# Nanobody replacements against a bacterial GIY-YIG domain-containing protein

The target is a bacterial GIY-YIG domain-containing protein.

Target sequence: MFFVYILQSVRRKRFYIGVSANVGKRLQEHNAGYTKSTKPYRPWRLIYSEAHPSKTKASKREWHLKHPAGYLEKRSIIEQYAQ

Starting nanobody, numbered sequentially: QVQLQESGGGLVMTGGSLRLSCAVSGRILNLQSLAWFRQAPGKEREFVSGMGARGSYTYSADSVKDRFTISRDKTKNTVYLQMNSLKPEDTAVYYCAATFAEDEEDPGGVIFHLYWGQGTQVTVSS

Backbone model:
Amino acid sequence: MFFVYILQSVRRKRFYIGVSANVGKRLQEHNAGYTKSTKPYRPWRLIYSEAHPSKTKASKREWHLKHPAGYLEKRSIIEQYAQ
Amino acid sequence: QVQLQESGGGLVMTGGSLRLSCAVSGRILNLQSLAWFRQAPGKEREFVSGMGARGSYTYSADSVKDRFTISRDKTKNTVYLQMNSLKPEDTAVYYCAATFAEDEEDPGGVIFHLYWGQGTQVTVSS
Repeated sequence: MFFVYILQSVRRKRFYIGVSANVGKRLQEHNAGYTKSTKPYRPWRLIYSEAHPSKTKASKREWHLKHPAGYLEKRSIIEQYAQ
Repeated sequence: QVQLQESGGGLVMTGGSLRLSCAVSGRILNLQSLAWFRQAPGKEREFVSGMGARGSYTYSADSVKDRFTISRDKTKNTVYLQMNSLKPEDTAVYYCAATFAEDEEDPGGVIFHLYWGQGTQVTVSS
């Protein structure tokens, strides 16, 4: 089971989209500073996740949400779950 | 700031063709993608077709993928939408859009910003 997840920066108006089999562990890694792209915007909180049966399907979903085809859906998800 | 200016809309008969243009000017550093969206009366805006700014991909909504083609003139910073076999349900205001990444090599990404043009009306009559 693979998850597409969205993080929100606690202190900045920023979001991050990723794929992981273990979102809890991955969130801890982000907040520990192990990921270059997310390190400057720590701390992060998980605001959304969705399950997919394979890494391939989760990666296609992640691509969609990061590109114009998925922009309006991504914005809707963020509007619903952002804190 | 980026500026997007659409043109080429108008009235066309069912089965006809139009070519929309979008001139992209102003600040284009970190331009990630260019796209067309449309909004029909009483409906929410929807994605039509998009491409990577450097030609890395093209992608179109299923409803138009066999009829509409997005392209770019690299020398003029202009993106096009060739619309063939037009149907009355294609009637909408068409918006050019651009996305910018704040950028990061990590495919996880960061916030990107989407900017819209003012739109051009396409009306397809029977």

All structures here are predicted, and every effect comes from a model's rating of the interface rather than from an experiment.

## Mutant 1: Y59→R, G108→N, L114→Y

This mutant ranks worse than the starting design, which remains the reference. In CDR2, R59 meets target A69 as the tyrosine did. In CDR3, N108 makes a backbone hydrogen bond to target K66, and Y114 adds target P68 to leucine's contact with target Y71. However, the binder shifts and its framework F37 leaves target L72, so the new contacts come with a rearranged interface.

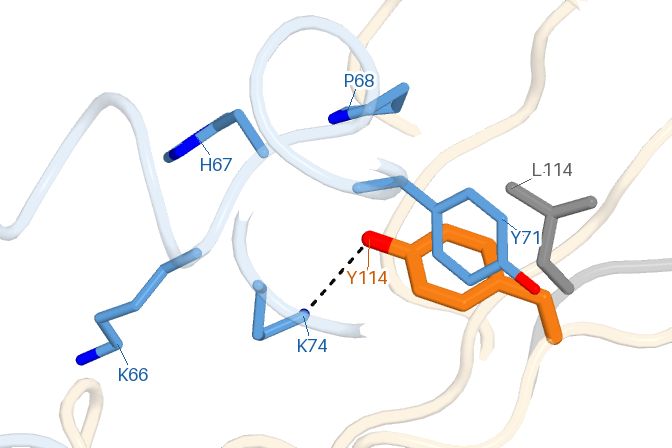
L114→Y near target P68 and Y71, with the old side chain gray, the new one orange and target residues blue. Each close-up shows one of several predicted models, with close polar atoms joined by dashes; the description keeps to bonds found in a majority of the models.

## Mutant 2: Y57→L, E104→N

The modelled interaction gets weaker, and neither replacement is kept. Y57 in CDR2 lies against target W63 and H67, whereas leucine finds no lasting partner. Binder position 104 stays off the target in both forms. The nanobody also moves, so the lost ring contacts are only one possible cause.

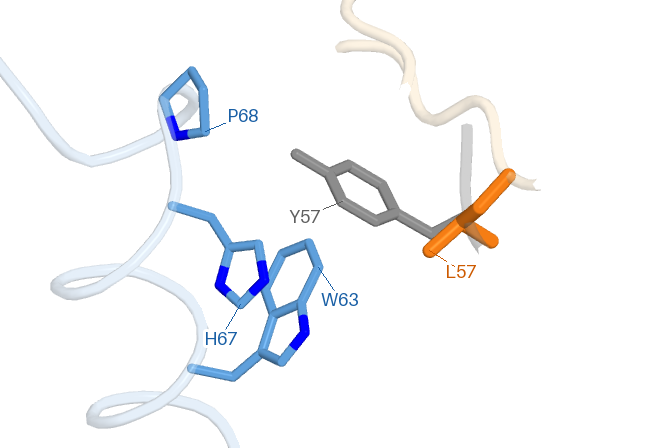
Y57→L with target W63, H67 and P68.

## Mutant 3: I111→L, F112→H

The calculation disfavors this pair, leaving the reference unchanged. Binder I111 rests on F15 in a target strand, which leucine only grazes. Binder F112 lies along target K74, and the more polar histidine loses that contact. Both replacements appear to loosen the nonpolar fit of CDR3.

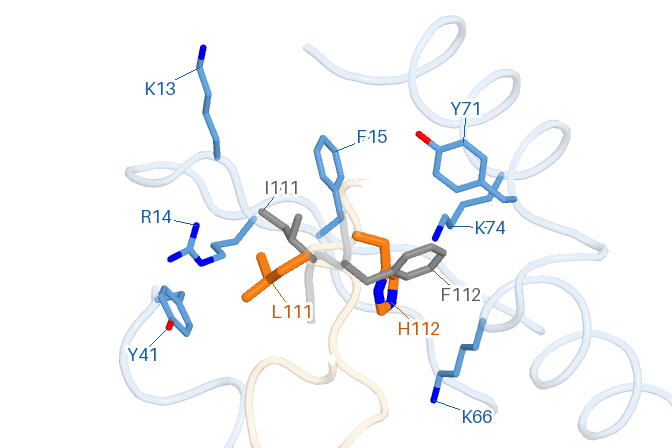
I111→L and F112→H near target F15 and K74.

## Mutant 4: T99→V, G108→K

By the model, this mutant is less likely to bind, and it is dropped. Binder T99 only brushes target P68, while the nonpolar valine settles against target Y71. Binder K108, like the glycine, scarcely reaches target K66. The binder changes position, but the contacts offer no clear reason for the decline.

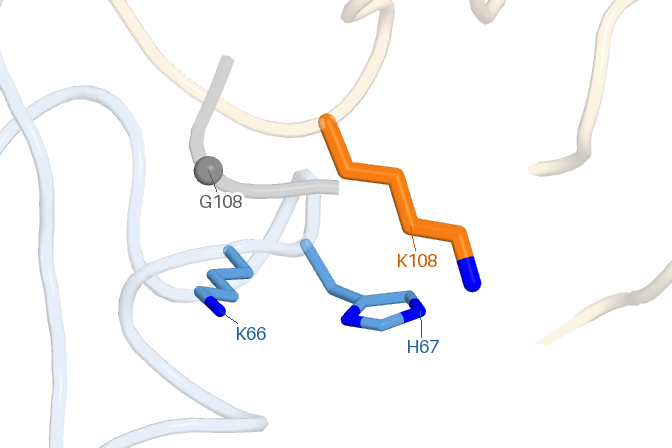
G108→K near target K66 and H67, with the old binder overlaid on the new pose.

## Mutant 5: F112→L, L114→F

These replacements are predicted to be deleterious and are not retained. Binder L112 keeps only a faint contact with target K74. F114 covers target P68 as well as Y71, and binder F37 moves from target L72 onto those same two residues. As in mutant 1, a ring at 114 accompanies the loss of target L72, possibly through crowding.

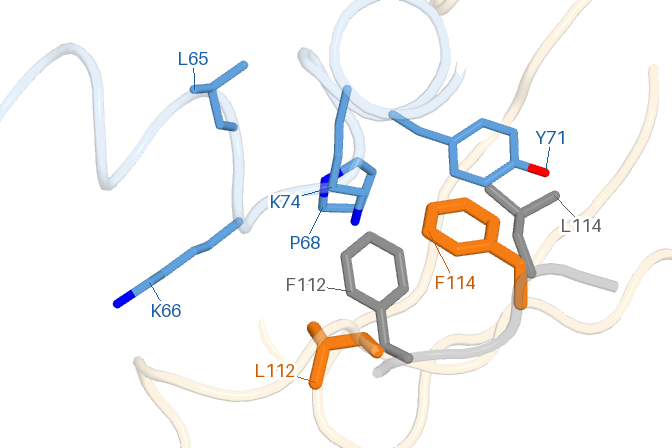
F112→L and L114→F near target P68, Y71 and K74.

## Mutant 6: Y57→R, E104→Y, G108→A

This combination ranks far worse, so the starting design stays the reference. Binder R57 gives up the tyrosine's contacts with target W63 and H67, Y104 finds no partner, and A108 merely skims target K66. The nanobody is displaced. A positive charge at 57 may be unwelcome on this lysine- and arginine-rich target, although it is not tested alone.

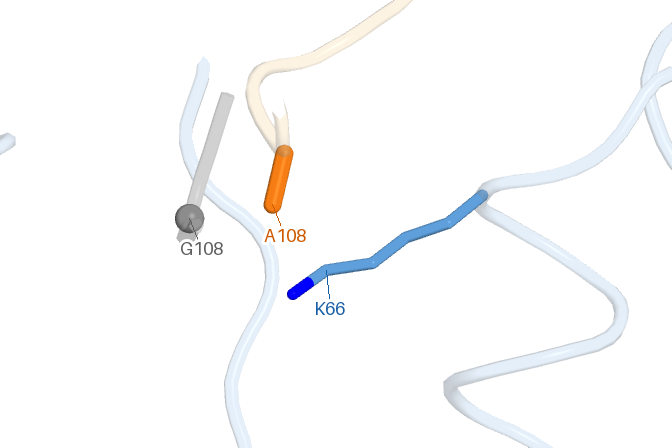
G108→A beside target K66, with the old binder overlaid on the new pose.

## Mutant 7: S33→D, Y57→E

The modelled interaction gets stronger, and this mutant becomes the reference. In CDR1, D33 keeps serine's contact with target P68 and adds a hydrogen bond to target H67, a suitable partner for a carboxylate. Binder F37 and T99 also close in on target P68.

E57 has no stable contact, just like leucine and arginine before it, so the tyrosine's contacts are dispensable in this setting. Two added negative charges may also suit the basic target.

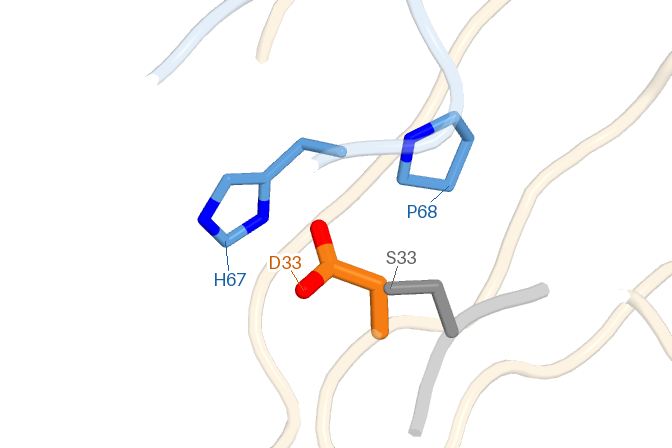
S33→D with target H67 and P68.

## Mutant 8: Y59→Q, V110→S

The calculation strongly disfavors this pair, and it is discarded. Binder Y59 sits against target W63 and A69, which glutamine hardly reaches. Binder V110 contacts target R14, Y16, S37 and Y41, while serine instead forms a backbone hydrogen bond with target I17.

The binder shifts, D33 loses its bond to target H67, and framework R45 approaches the like-charged target R75. One new hydrogen bond seems poor compensation for so much nonpolar contact.

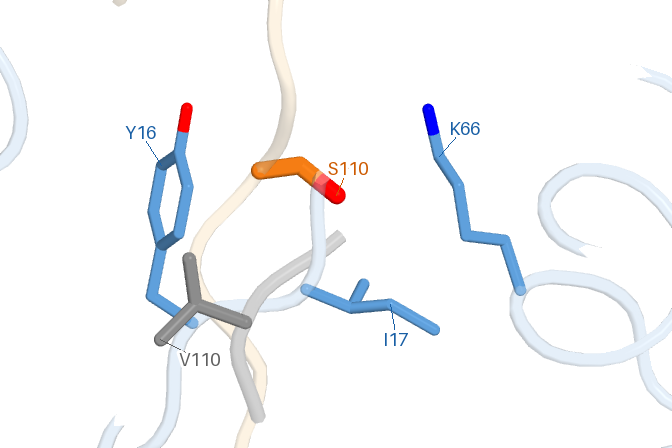
V110→S near target Y16, I17 and K66, with the old binder overlaid on the new pose.

## Mutant 9: Q32→Y, A35→Y

This mutant is much less likely to bind, by the model, and the reference stands. Binder Q32 and A35 lie against target H67 and P68, respectively. With two tyrosines, the model cannot place the nanobody reliably. A space that fits alanine's methyl group may have no room for a ring, but either replacement could be responsible.

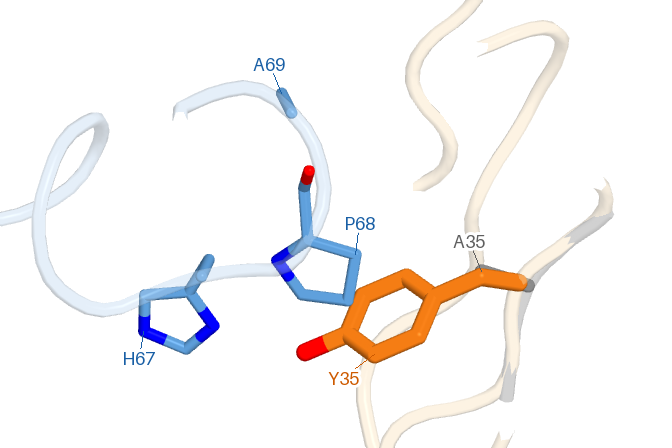
A35→Y near target H67, P68 and A69, with the mutant overlaid on the earlier design's pose.

## Mutant 10: D33→N, G108→Q

The predicted effect is severely deleterious, and both replacements are dropped. In the reference, binder D33 hydrogen-bonds to target H67 and G108 lightly touches target K66. The mutant has no trustworthy docked arrangement to inspect. Asparagine preserves aspartate's shape without its charge, hinting that the charge matters, though Q108 confounds the comparison.

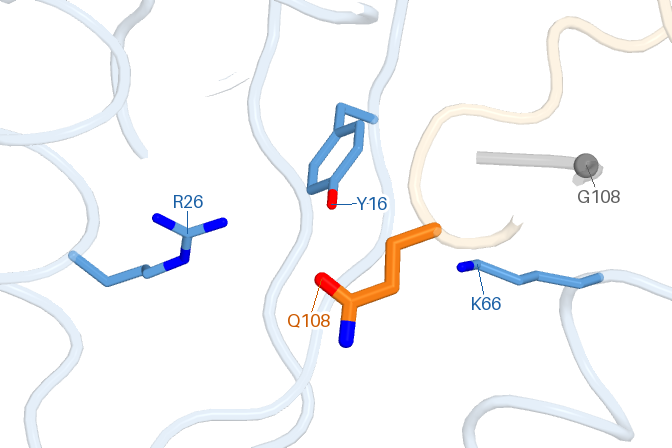
G108→Q near target Y16, R26 and K66, with the mutant overlaid on the earlier design's pose.

## Mutant 11: E105→N, G108→R

This mutant ranks better and takes over as the reference. Binder N105 lies against target K36 and S37, where glutamate barely reached K36. R108 extends along target K66 and H67 and hydrogen-bonds to H67, as binder D33 gives up its own bond to that histidine.

Arginine's long chain and flat guanidinium group may supply a fit that lysine lacked in mutant 4. The accompanying replacements differ, however, and N105 may share the credit.

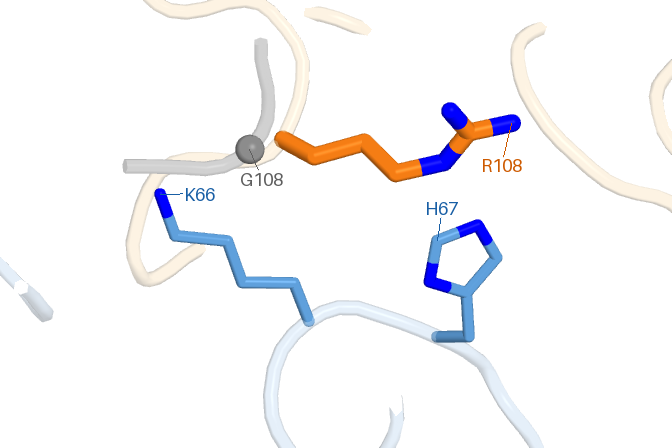
G108→R with target K66 and H67.

## Mutant 12: D106→T, V110→L

Predicted binding weakens, so mutant 11 remains the reference. Threonine removes binder D106's salt bridge with target K66. Binder V110, which in this reference contacts target F15, I17 and K74, gives way to a leucine facing target Y16, Y41 and W44. Binder N105 also loses target K36 and S37. Those losses may outweigh leucine's new aromatic neighbors.

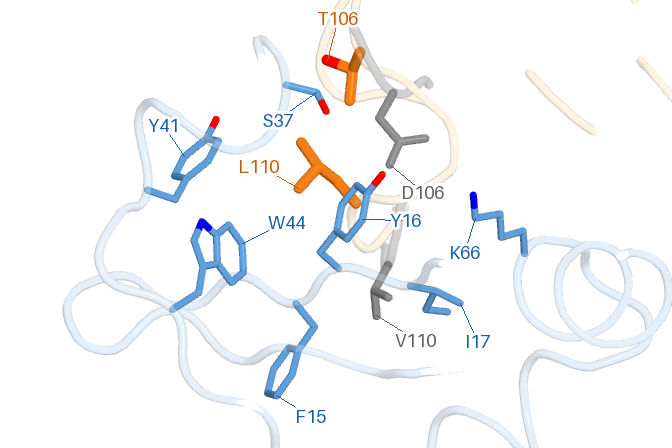
V110→L and D106→T near target Y16, Y41, W44 and K66.

## Mutant 13: Y59→H, R108→L, L114→W

The model finds this mutant far less likely to bind, and nothing carries forward. It alters three binder contacts at once: Y59 across target W63 and H67 to A69, R108 on target K66 and H67, and L114 on target Y71. No dependable complex emerges, so the damage cannot be assigned to one position.

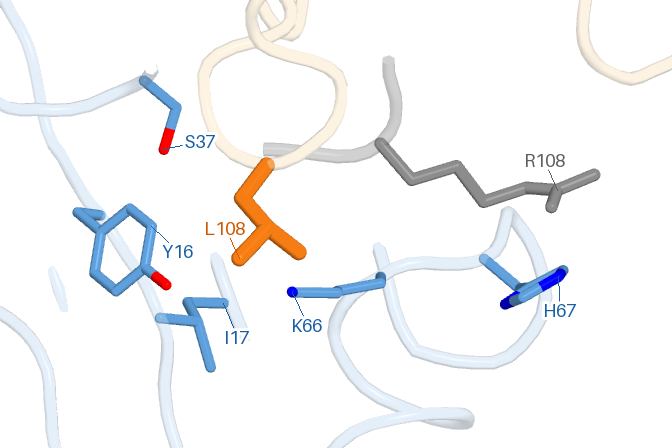
R108→L near target K66 and H67, with the mutant overlaid on the earlier design's pose.

## Mutant 14: Y59→H, F112→L, L114→F

This set ranks worse and is set aside. The smaller ring of binder H59 retains target W63 but loses H67, P68 and A69. Binder L112 drops phenylalanine's contact with target I78. F114 reaches target L72 in addition to Y71, but binder F37 leaves target P68. Thinner coverage around that proline is a plausible cause.

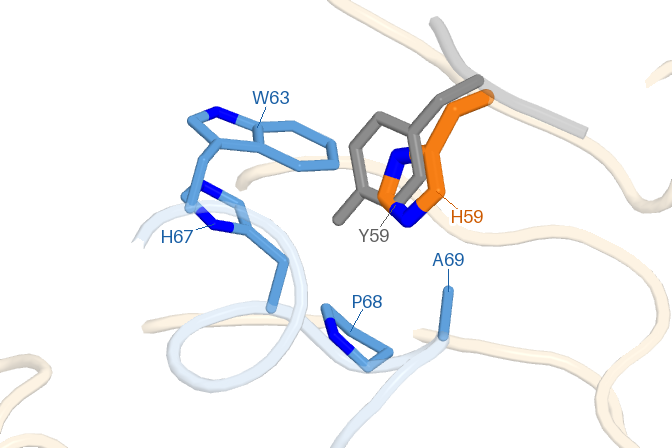
Y59→H with target W63, H67, P68 and A69.

## Mutant 15: Y59→F, R108→A

The modelled interaction gets much weaker, and the reference is unchanged. Without its hydroxyl, the binder's ring at 59 still meets target W63 and H67 but no longer P68 or A69. Binder A108 is too short to reproduce arginine's contact and hydrogen bond with target H67. Both replacements remove contacts from the same target loop, which may explain the large decline.

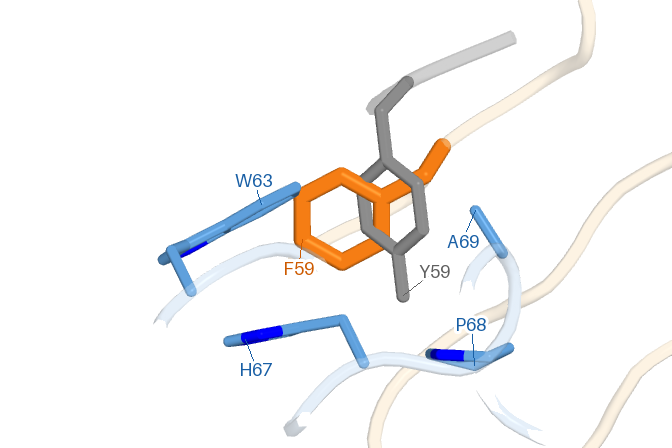
Y59→F with target W63, H67, P68 and A69.

## Mutant 16: T99→M, V110→F, I111→V

The calculation favors these three replacements, and they join the reference. Binder M99 lies firmly against target P68, which threonine only brushed. F110 settles among target Y16, S37, T38, Y41 and W44, an aromatic-rich patch well suited to a ring.

Binder V111 takes over target F15, I17 and K74 from the old V110 and also reaches target I78, whereas I111 had only glancing contacts. Its backbone hydrogen-bonds with that of target F15, as strand-favoring valine often does. The gain plausibly comes from filling two neighboring patches at once, though no replacement is isolated.

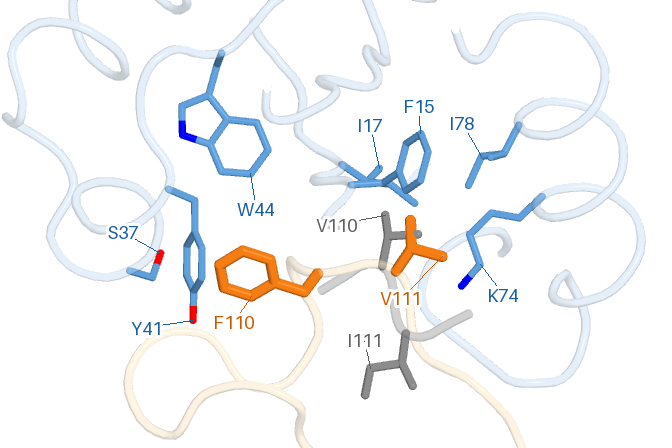
V110→F and I111→V among target F15, I17, S37, Y41, W44, K74 and I78.

## Mutant 17: N30→R, G52→I, P107→D

These replacements are predicted to be beneficial, giving a new reference. Binder position 30 stays clear of the target, and I52 adds only a light touch on target H67. D107 hydrogen-bonds to target Y16 and S37, where proline had no regular partner. Binder D106 leaves target Y16 and forms a salt bridge with target R14. Two hydroxyl donors suit a carboxylate, making D107 the likeliest contributor, though it is not tested separately.

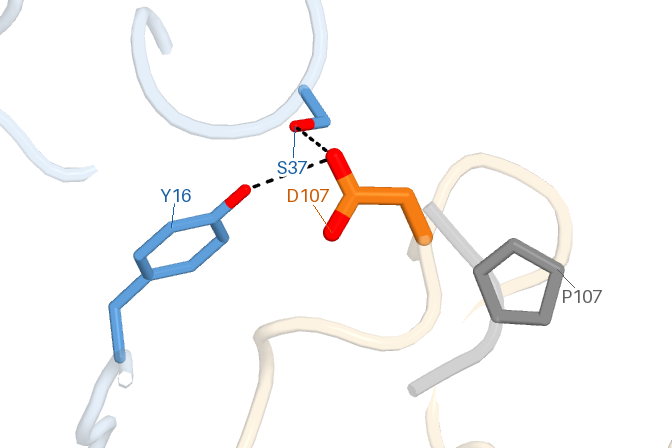
P107→D with target Y16 and S37.

## Mutant 18: R108→L, F110→Q, L114→V

This mutant ranks far worse and is not kept. Binder L108 loses target H67. Q110 makes hydrogen bonds involving target I17 and K74 but abandons most of phenylalanine's patch, including target Y41 and W44. V114 still meets target Y71 but lacks leucine's backbone hydrogen bond, and binder D107 detaches from target Y16. As in mutant 8, new polar bonds at 110 appear unable to make up for lost nonpolar contact.

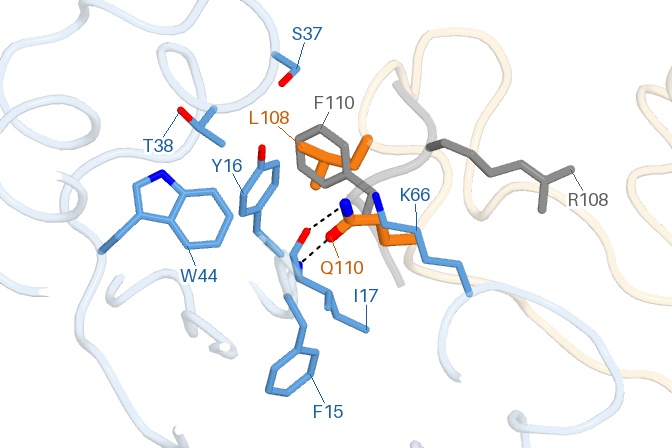
F110→Q and R108→L near target Y16, I17, W44 and K66.

## Mutant 19: L29→S, A53→W

By the model, this mutant is less likely to bind, and the reference stays. Neither binder position touches the target consistently, before or after. Elsewhere, binder Q32 gains hydrogen bonds to target K66 and H67, while R108 loses target H67 and F110 loses target Y16. The effect seems indirect, perhaps through reshaping of CDR1 and CDR2.

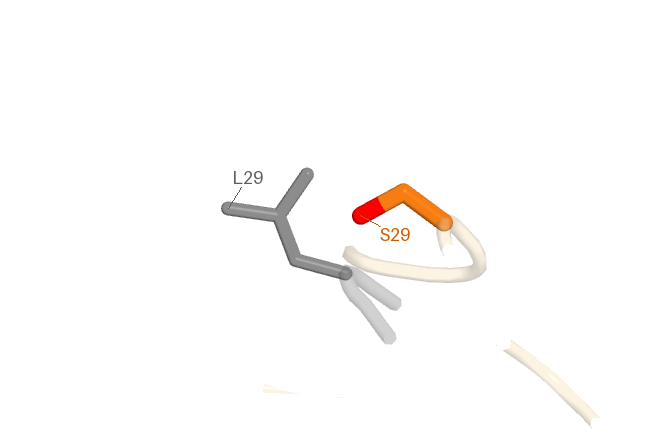
L29→S, with no target residue close enough to be drawn.

## The best design

Mutant 17 is the best overall, ranking far better than the start with a confidently predicted interface. It carries N30→R, S33→D, G52→I, Y57→E, T99→M, E105→N, P107→D, G108→R, V110→F and I111→V.

Final sequence: QVQLQESGGGLVMTGGSLRLSCAVSGRILRLQDLAWFRQAPGKEREFVSGMIARGSETYSADSVKDRFTISRDKTKNTVYLQMNSLKPEDTAVYYCAAMFAEDENDDRGFVFHLYWGQGTQVTVSS

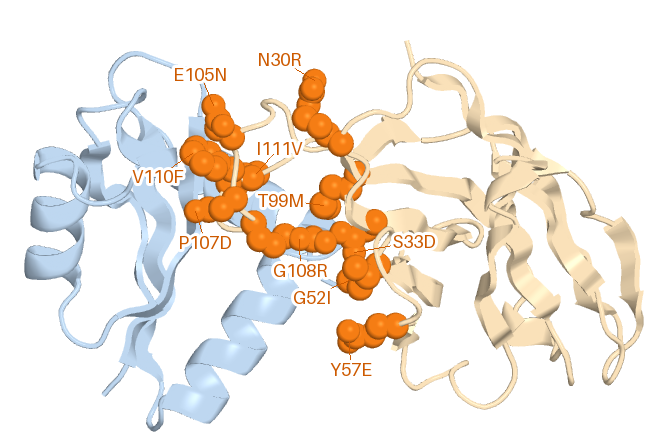
The whole final complex, with the target pale blue, the binder pale orange and side chains that differ from the start as orange spheres.

## What this target wants from a binder

The predictions favor a CDR3 that runs along the target's R14 to I17 strand, held by backbone hydrogen bonds from binder G109 and V111. Position 110 suits a phenylalanine among target Y16, Y41 and W44, and 111 a valine against target F15, I17 and I78. Acidic side chains complete this region, with binder E102 and D106 pairing with target R14, and D107 with target Y16 and S37.

Around target P68, Y71 and L72, the model favors a close nonpolar fit from binder A35, F37, F47, M99, L114 and W116. Bordering it are binder D33 at target P68, R108 at target H67 and Y59 at target W63.

The predictions argue against polar residues at binder position 110, rings at 114, a bulky residue at 35, and replacing D33, Y59, R108 or F112, although F112 has no firm contact in the final model. Every mutant combines replacements, so these preferences are inferred from combinations, and whether any design actually binds remains untested.